Nanobody variants against a Mucilaginibacter YCII-related domain-containing protein

Target sequence: MIHASAYKDPHHVMLFFEEITNAANHQQCLTDRVGYYEELKSNGKVVISGNFWNQDKNFVIVSVSNDDELLHIIENDPAIKQNVLELVKAMPF

Starting nanobody (VHH): QVQLQESGGGLVQPGGSLRLSCAASGFTISFYRMYWVRQAPEKGLEWVSTIRAVKNRTVYKESVKGRFTVSRDNAKNTLYLQMNSLKPEDAAQYYCATGFFRRSVELLDYRGQGTQVTVSS

Modelled complex:
């Protein structure tokens, strides 16, 4: 097969996160998370690497080509790995 | 377009079992936090269980813990609720749902039409 599967053009996905626990008690994790998304932004994988827009909810917009790439980004988010945040939904747009 | 279709409800005797299905289309359920909720006559919408997006961690209402199991088949894009040791108080219209939901406060983006579970002696 010329491609490992049908590749599609990069598209934007809005990731919505919610706190599982009080994020104020996990400052090192949140600092690591900022660095994580800044690195992804420098590689063209994050469109917006902003902080919380509101209270215990936040979102990140990513640019990905497929679900495996999306899953990889989510799984390696320090806040996901440490059960500080959970993903609520991933909406393509 | 996003759609959720519940099925598998029916009439069962106390102590019996049912397996509910929730077929999803228009989105990939593994990237969505999913819920089972239910509504009995003259009652509000009641949270039953949650399964996290990406991870297979589950949380249950205390009264169903040990009797109900939520699971997900990503290949079929389908959520399941296995209900064992059913009691009359479990009789309700059951819905799968997605969105932001706190146990006592409902904020749901999508839910299906539901499937009826009836428990009678």
């Amino acid at each position: 097969m010329i491609h490992a599967s049908a590749y599609k053009d990069p598209h934007h996905v809005m990731l919505f996160f919610e706190e599982i626990t009080n994020a104020a008690n996990h400052q090192q994790c949140l600092t690591d998370r900022v660095g994580y998304y800044e690195e992804l932004k420098s590689n063209g994988k994050v469109v917006i690497s902003g902080n919380f827009w509101n209270q215990d909810k936040n979102f990140v917009i990513v640019s990905v080509s497929n679900d495996d790439e999306l899953l990889h980004i989510i799984e390696n988010d320090p806040a996901i790995k440490q059960n500080v945040l959970e993903l609520v939904k991933a909406m393509p747009f | 377009q996003v759609q959720l279709q519940e099925s598998g409800g029916g009439l069962v005797q106390p102590g019996g079992s049912l397996r509910l299905s929730c077929a999803a289309s228009g989105f990939t359920i593994s990237f969505y936090r999913m819920y089972w909720v239910r509504q009995a006559p003259e009652k509000g919408l009641e949270w039953v269980s949650t399964i996290r997006a990406v991870k297979n961690r589950t949380v249950y209402k205390e009264s169903v813990k040990g009797r109900f199991t939520v699971s997900r088949d990503n290949a079929k894009n389908t959520l399941y609720l296995q209900m064992n040791s059913l009691k009359p108080e479990d009789a309700a219209q059951y819905y799968c749902a997605t969105g932001f939901f706190r146990r006592s406060v409902e904020l749901l983006d999508y839910r299906g039409q539901g499937t009826q579970v009836t428990v009678s002696s």

The site on this YCII-related protein combines a helical patch (target D67, L70, L71 and I74), a strand running from target E86 to M91, and nearby strand residues F16, E18 and K57. At the start, the binder's CDR1 meets the helical patch and the E86 strand, CDR2 reaches toward target I80, N83 and E86, and CDR3 covers the area around target F16 and E18.

All structures and binding effects described here come from computational prediction, and none was measured at the bench. Numbering is sequential along each chain and follows no antibody scheme. Every swap is in the binder, and each variant is built on and compared with the working design, meaning the best one so far.

1. F101G is predicted to strengthen binding and is carried forward. Neither residue at this CDR3 position holds a steady target contact, but the neighbours shift. Binder R102 trades its salt bridge with target D56 for packing against E18 and a hydrogen bond to the E19 backbone, while binder F100 loses contact with target E18. Glycine's flexibility may let the loop settle more comfortably.

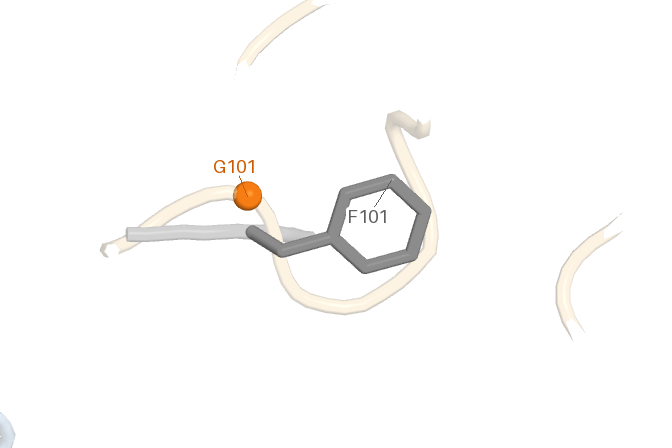
F101G, with the old side chain gray and the new residue orange; target residues, blue in close-ups, are too distant to be drawn here. Throughout, dashed lines are the polar contacts of just the one model drawn; a bond that most other predictions lack is treated as absent in the text.

2. T28Y+R33E is predicted to be very damaging, and the binder can no longer be placed reliably. Binder T28 only grazes target D67, whereas binder R33 forms salt bridges with target E18 and E86 and pairs backbones with V88. Putting a glutamate between those acids is the likelier problem, although the swaps are not separated.

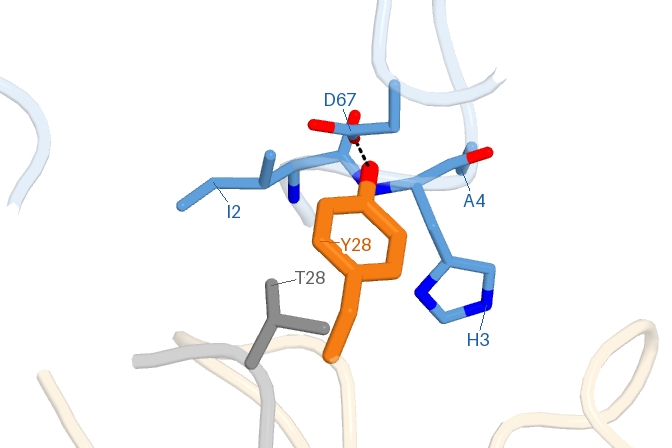
T28Y beside target I2, H3, A4 and D67.

3. With S30I+R57T the modelled interface improves, and both swaps join the working design. Binder S30 has no stable partner, but isoleucine reaches target I2 and L71, extending the hydrophobic contact of CDR1. Position 57 in CDR2 makes no steady contact before or after. The new packing is a plausible cause, though either swap could contribute.

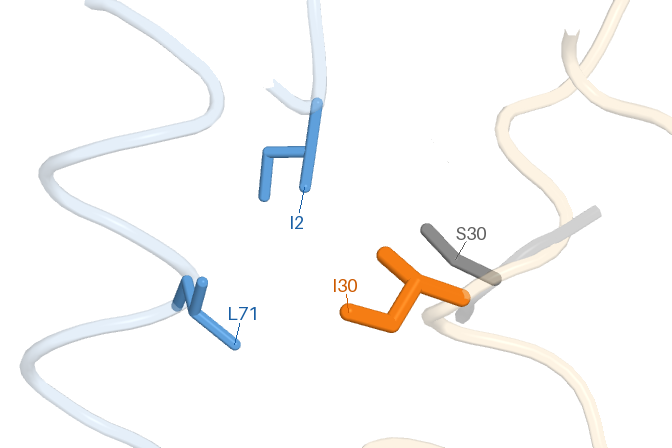
S30I with target I2 and L71.

4. F31V+Y32H scores below the working design. Binder F31 spreads across target D67, L70, L71, I74 and A90; valine keeps I74 and A90 and picks up L87, but misses the rest of the helix. Histidine retains the tyrosine's contact with target K89 and hydrogen bond to the A90 backbone, while losing its packing against A90. Poorer coverage of the helix may explain much of the drop.

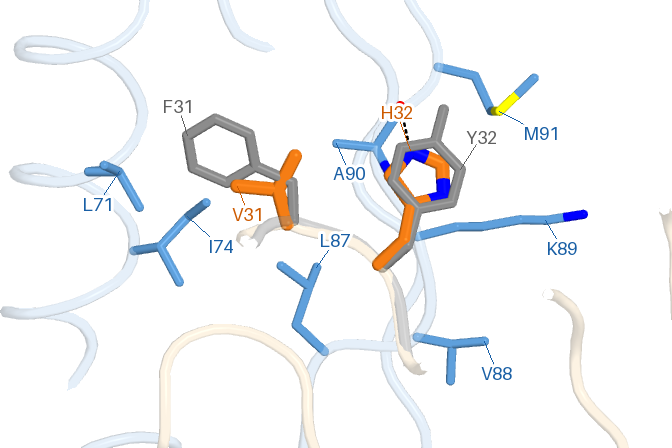
F31V+Y32H among target L71, I74, L87, K89 and A90.

5. Predicted binding is far weaker for F31H+R33A, which yields no dependable binding geometry. Histidine is smaller and more polar than the phenylalanine lying against target L70, L71 and I74, and alanine cannot reproduce the arginine's salt bridges to target E18 and E86. Either change could be responsible.

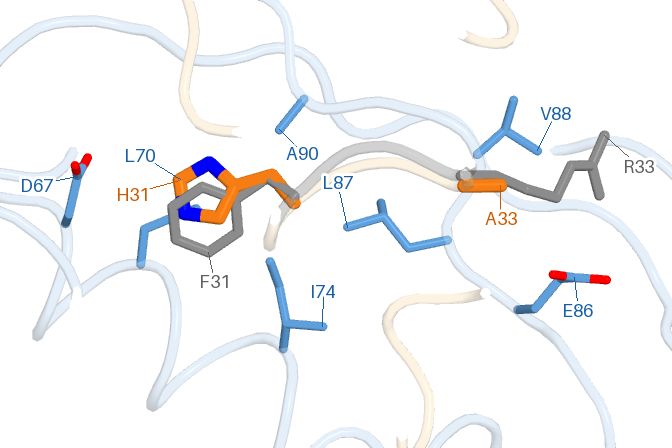
F31H+R33A laid onto the earlier design's pose, near target L70, I74, E86 and V88.

6. Y32E+R52M is predicted to weaken binding. Glutamate still lies against target K89, but forms no salt bridge and loses the tyrosine's packing and hydrogen bond with A90. Methionine stays against target E86, giving up the arginine's salt bridge there, its hydrogen bond to N83 and its contact with I20. Both positions shed interactions, so the cost cannot be assigned to one.

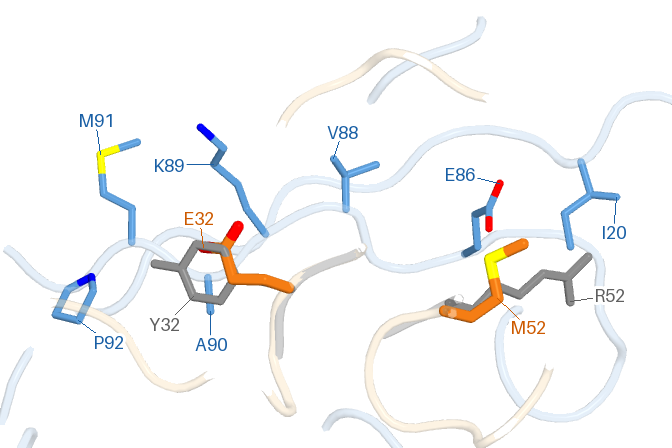
Y32E+R52M with target I20, E86, K89 and A90.

7. Y32N+R52S is predicted to be tolerated, leaving the working design unchanged. Asparagine preserves the contact with target K89 and the hydrogen bond to the A90 backbone, while serine only brushes target E86. The salt bridge from binder R52 thus looks dispensable. That suggests variant 6 suffers from the particular residues introduced, perhaps the negative charge at position 32.

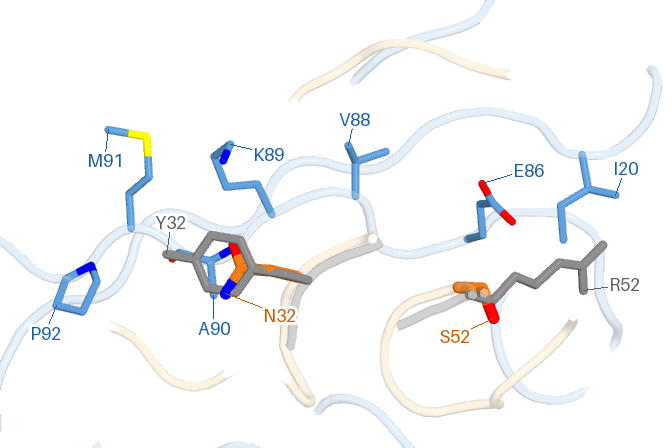
Y32N+R52S with target I20, E86, K89 and A90.

8. The modelled interface deteriorates sharply with A53F+R102Y. Phenylalanine adds target L71 and I74 to the alanine's contact with L87, but binder V54 loses its hold on L71, which may reflect crowding. Tyrosine barely reaches target E86 and forfeits the arginine's salt bridges with E18 and E86 and its hydrogen bond to the E19 backbone. Losing a positive charge beside these acids is plausibly costly too.

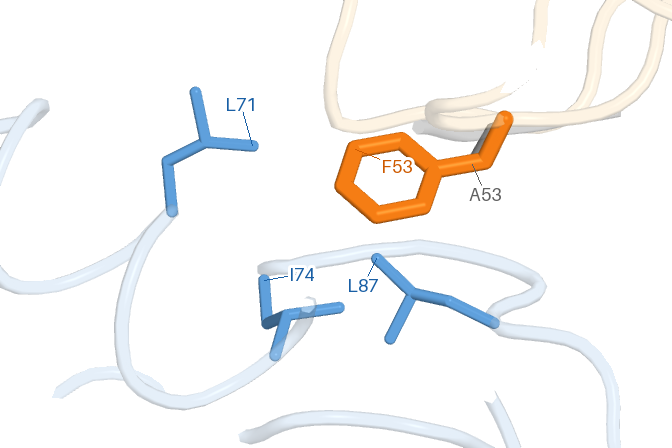
A53F against target L71, I74 and L87.

9. I29F+R52S is predicted to be advantageous and becomes the working design. Binder position 29 has no lasting target contact with either side chain, and serine keeps only the arginine's packing against target E86. Meanwhile binder R102 settles against target I20 and E86, and the binder G101 backbone gains a hydrogen bond to target E18, although binder F31 loses its backbone bond to target A90. Since R52S is part of a neutral pair in variant 7, F29 may help indirectly by shaping CDR1, but neither swap is tested alone.

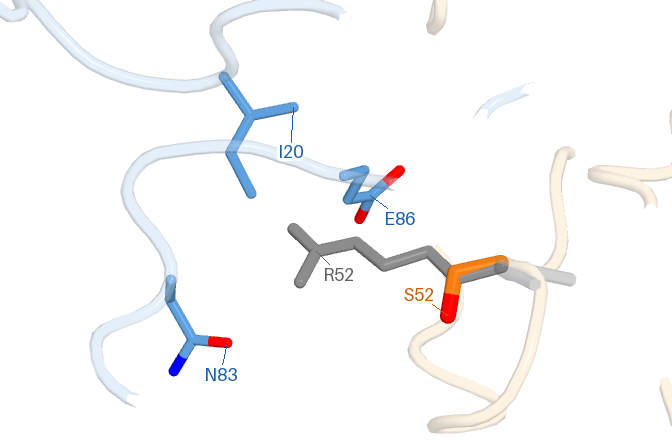
R52S beside target I20, N83 and E86.

10. F100Y leaves predicted binding about the same and is not kept. Tyrosine covers target F16, E18, K57 and V88 as phenylalanine does, dropping only K89. The shared aromatic ring seems to do the work, with no new hydrogen bond from the hydroxyl.

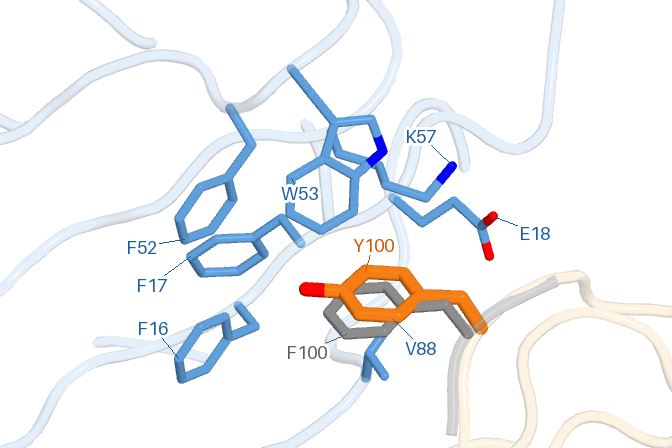
F100Y among target F16, E18, K57 and V88.

11. T57L scores level with the working design, so threonine stays. Threonine skims target E86, and leucine makes similarly marginal contact with N83 and E86. A larger hydrophobic side chain apparently finds little to bury at this polar rim.

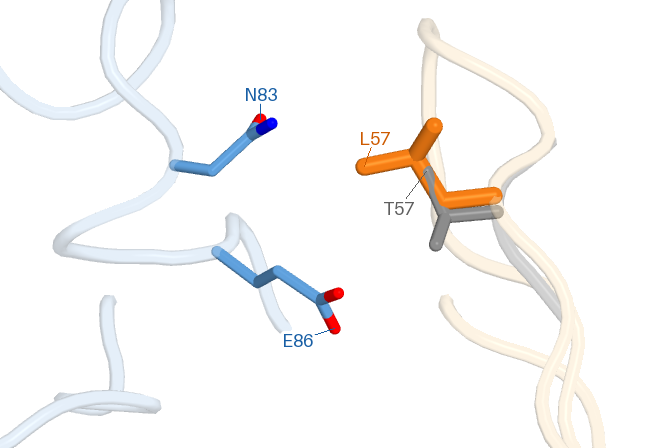
T57L near target N83 and E86.

12. F31Y+T57R is predicted to weaken binding greatly. Tyrosine keeps most of the phenylalanine's contacts and hydrogen bonds to the target D67 backbone, while arginine reaches target I20 and N83. However, binder S52, G101 and R102 lose contacts with target E86, E18 and I20, respectively. Arginine may compete with CDR3 for space, or the hydroxyl may sit poorly in the largely hydrophobic patch. New contacts at a swapped position can come with losses elsewhere.

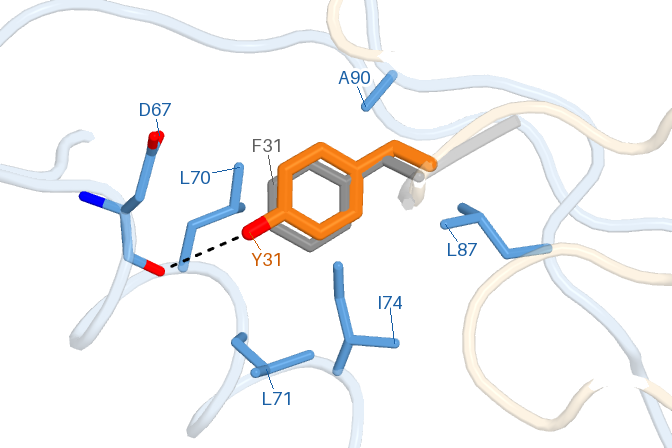
F31Y with target D67, L70, L71, I74, L87 and A90.

13. Y32F is predicted to be neutral and is not adopted. Without the hydroxyl, the ring loses its hydrogen bond and packing with target A90 and rests against K89 and M91. Binder F31 regains its backbone bond to target A90, which may compensate.

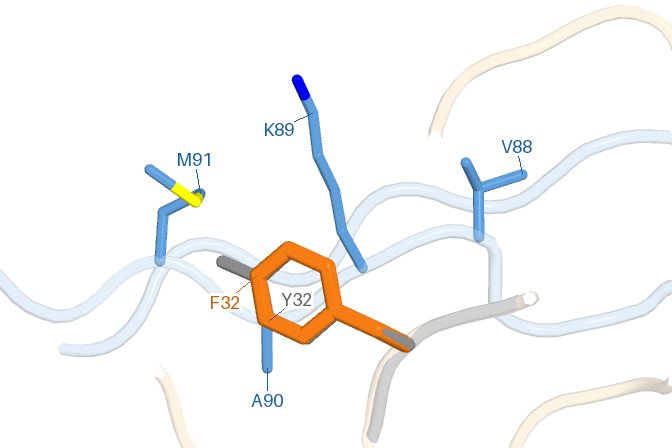
Y32F along target V88, K89, A90 and M91.

14. R33H+K55V scores far below the working design, with no trustworthy placement on the target. Histidine is shorter than arginine and mostly uncharged, a poor substitute between target E18 and E86. Valine cannot supply the lysine's hydrogen bonds to target N83 and the I80 backbone. Both losses may matter.

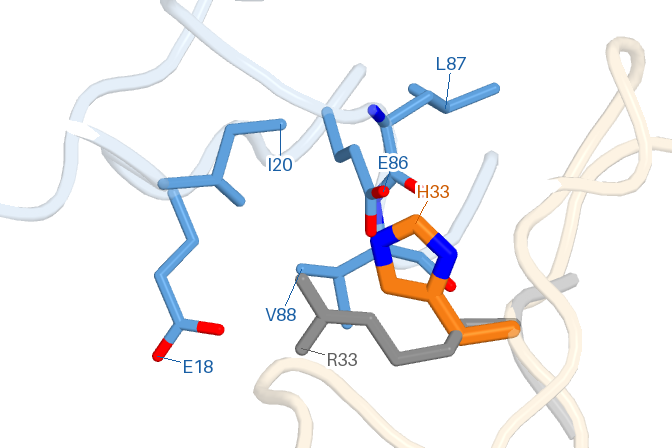
R33H laid onto the earlier design's pose, near target E18, E86 and V88.

15. For T28Q+F31R, predicted binding is much weaker, and the complex is too uncertain to read contacts from. Binder T28 is peripheral, whereas F31 sits among target L70, L71, I74 and L87. Forcing a charged arginine into that hydrophobic patch is the more probable cause.

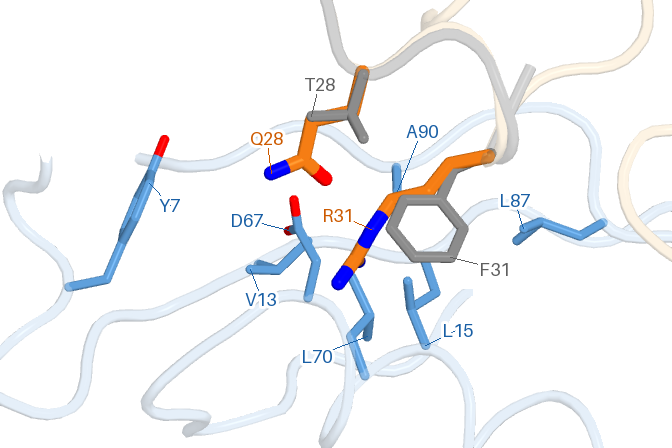
T28Q+F31R laid onto the earlier design's pose, near target D67, L70, L87 and A90.

16. I30V+G101L is predicted to be damaging. Binder I30 by now only grazes target L71, and valine contacts target I2 instead. Leucine loses the glycine's backbone hydrogen bond to target E18, and binder R102 lets go of target I20 and E86, salt bridge included. Together with variant 1, this suggests that bulk at position 101 disturbs how CDR3 presents R102.

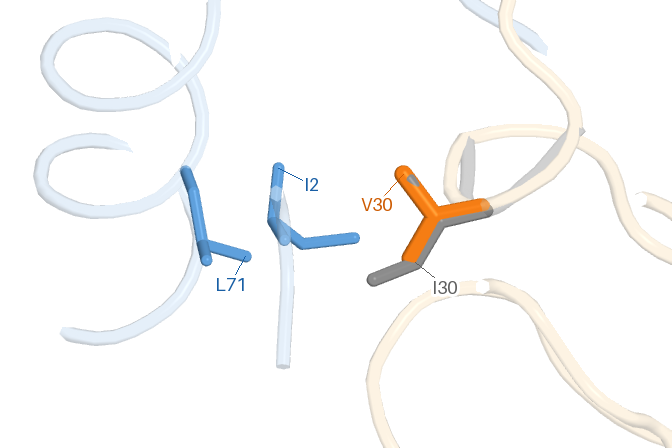
I30V with target I2 and L71.

17. With Y32V+R33F the modelled interface deteriorates severely, leaving no convincing bound arrangement. Valine removes the ring lying along target K89 and A90, and phenylalanine offers no charge to target E18 and E86. Position 32 accepts other residues, while every variant replacing binder R33 fares very badly, so the lost arginine is the main suspect.

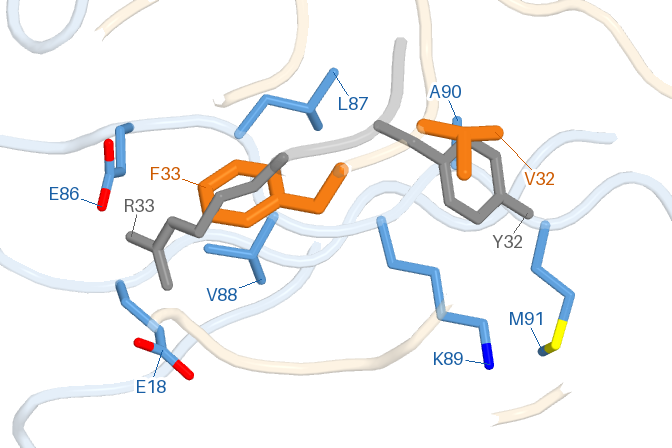
Y32V+R33F with target E18, E86, V88, K89 and A90.

The best design overall is variant 9, which carries I29F+S30I+R52S+R57T+F101G. Its predicted binding is far stronger than that of the start, and its interface is modelled with confidence.

Final sequence: QVQLQESGGGLVQPGGSLRLSCAASGFTFIFYRMYWVRQAPEKGLEWVSTISAVKNTTVYKESVKGRFTVSRDNAKNTLYLQMNSLKPEDAAQYYCATGFGRRSVELLDYRGQGTQVTVSS

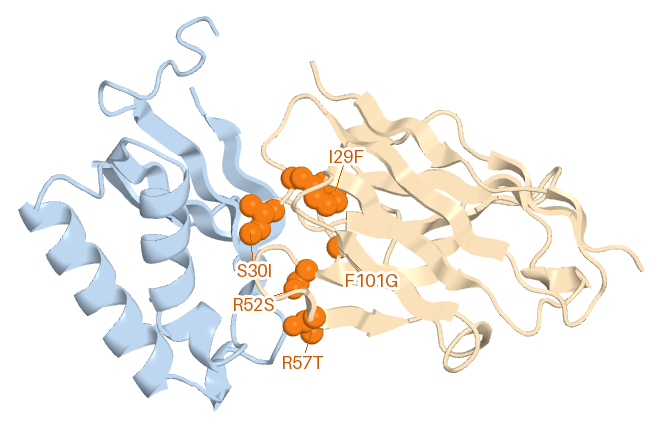
The final complex, with the target pale blue, the binder pale orange and side chains that differ from the start as orange spheres.

The predictions favor a binder that brings aromatic rings to this target's hydrophobic surfaces and positive charge to its acids. That means phenylalanine at binder position 31 against target L70, L71, I74 and L87, and phenylalanine or tyrosine at 100 over target F16 and V88. It also means arginine at 33 between target E18 and E86, with another at 102 beside E86. The evidence for positions 31, 33 and 102 comes from paired swaps, so their individual weights are inferred. Binder K55 adds hydrogen bonds to target I80 and N83, and the untested binder D109 pairs with target K89.

Around that core, the predictions favor glycine at binder position 101, hydrophobic residues at 29 and 30, serine at 52 and an uncharged residue at 57, while 32 accommodates tyrosine, phenylalanine or asparagine. They argue against replacing R33 or R102, putting a small, polar or charged residue at 31, or adding bulk at 101, and more tentatively against a large residue at 53 or an acid at 32.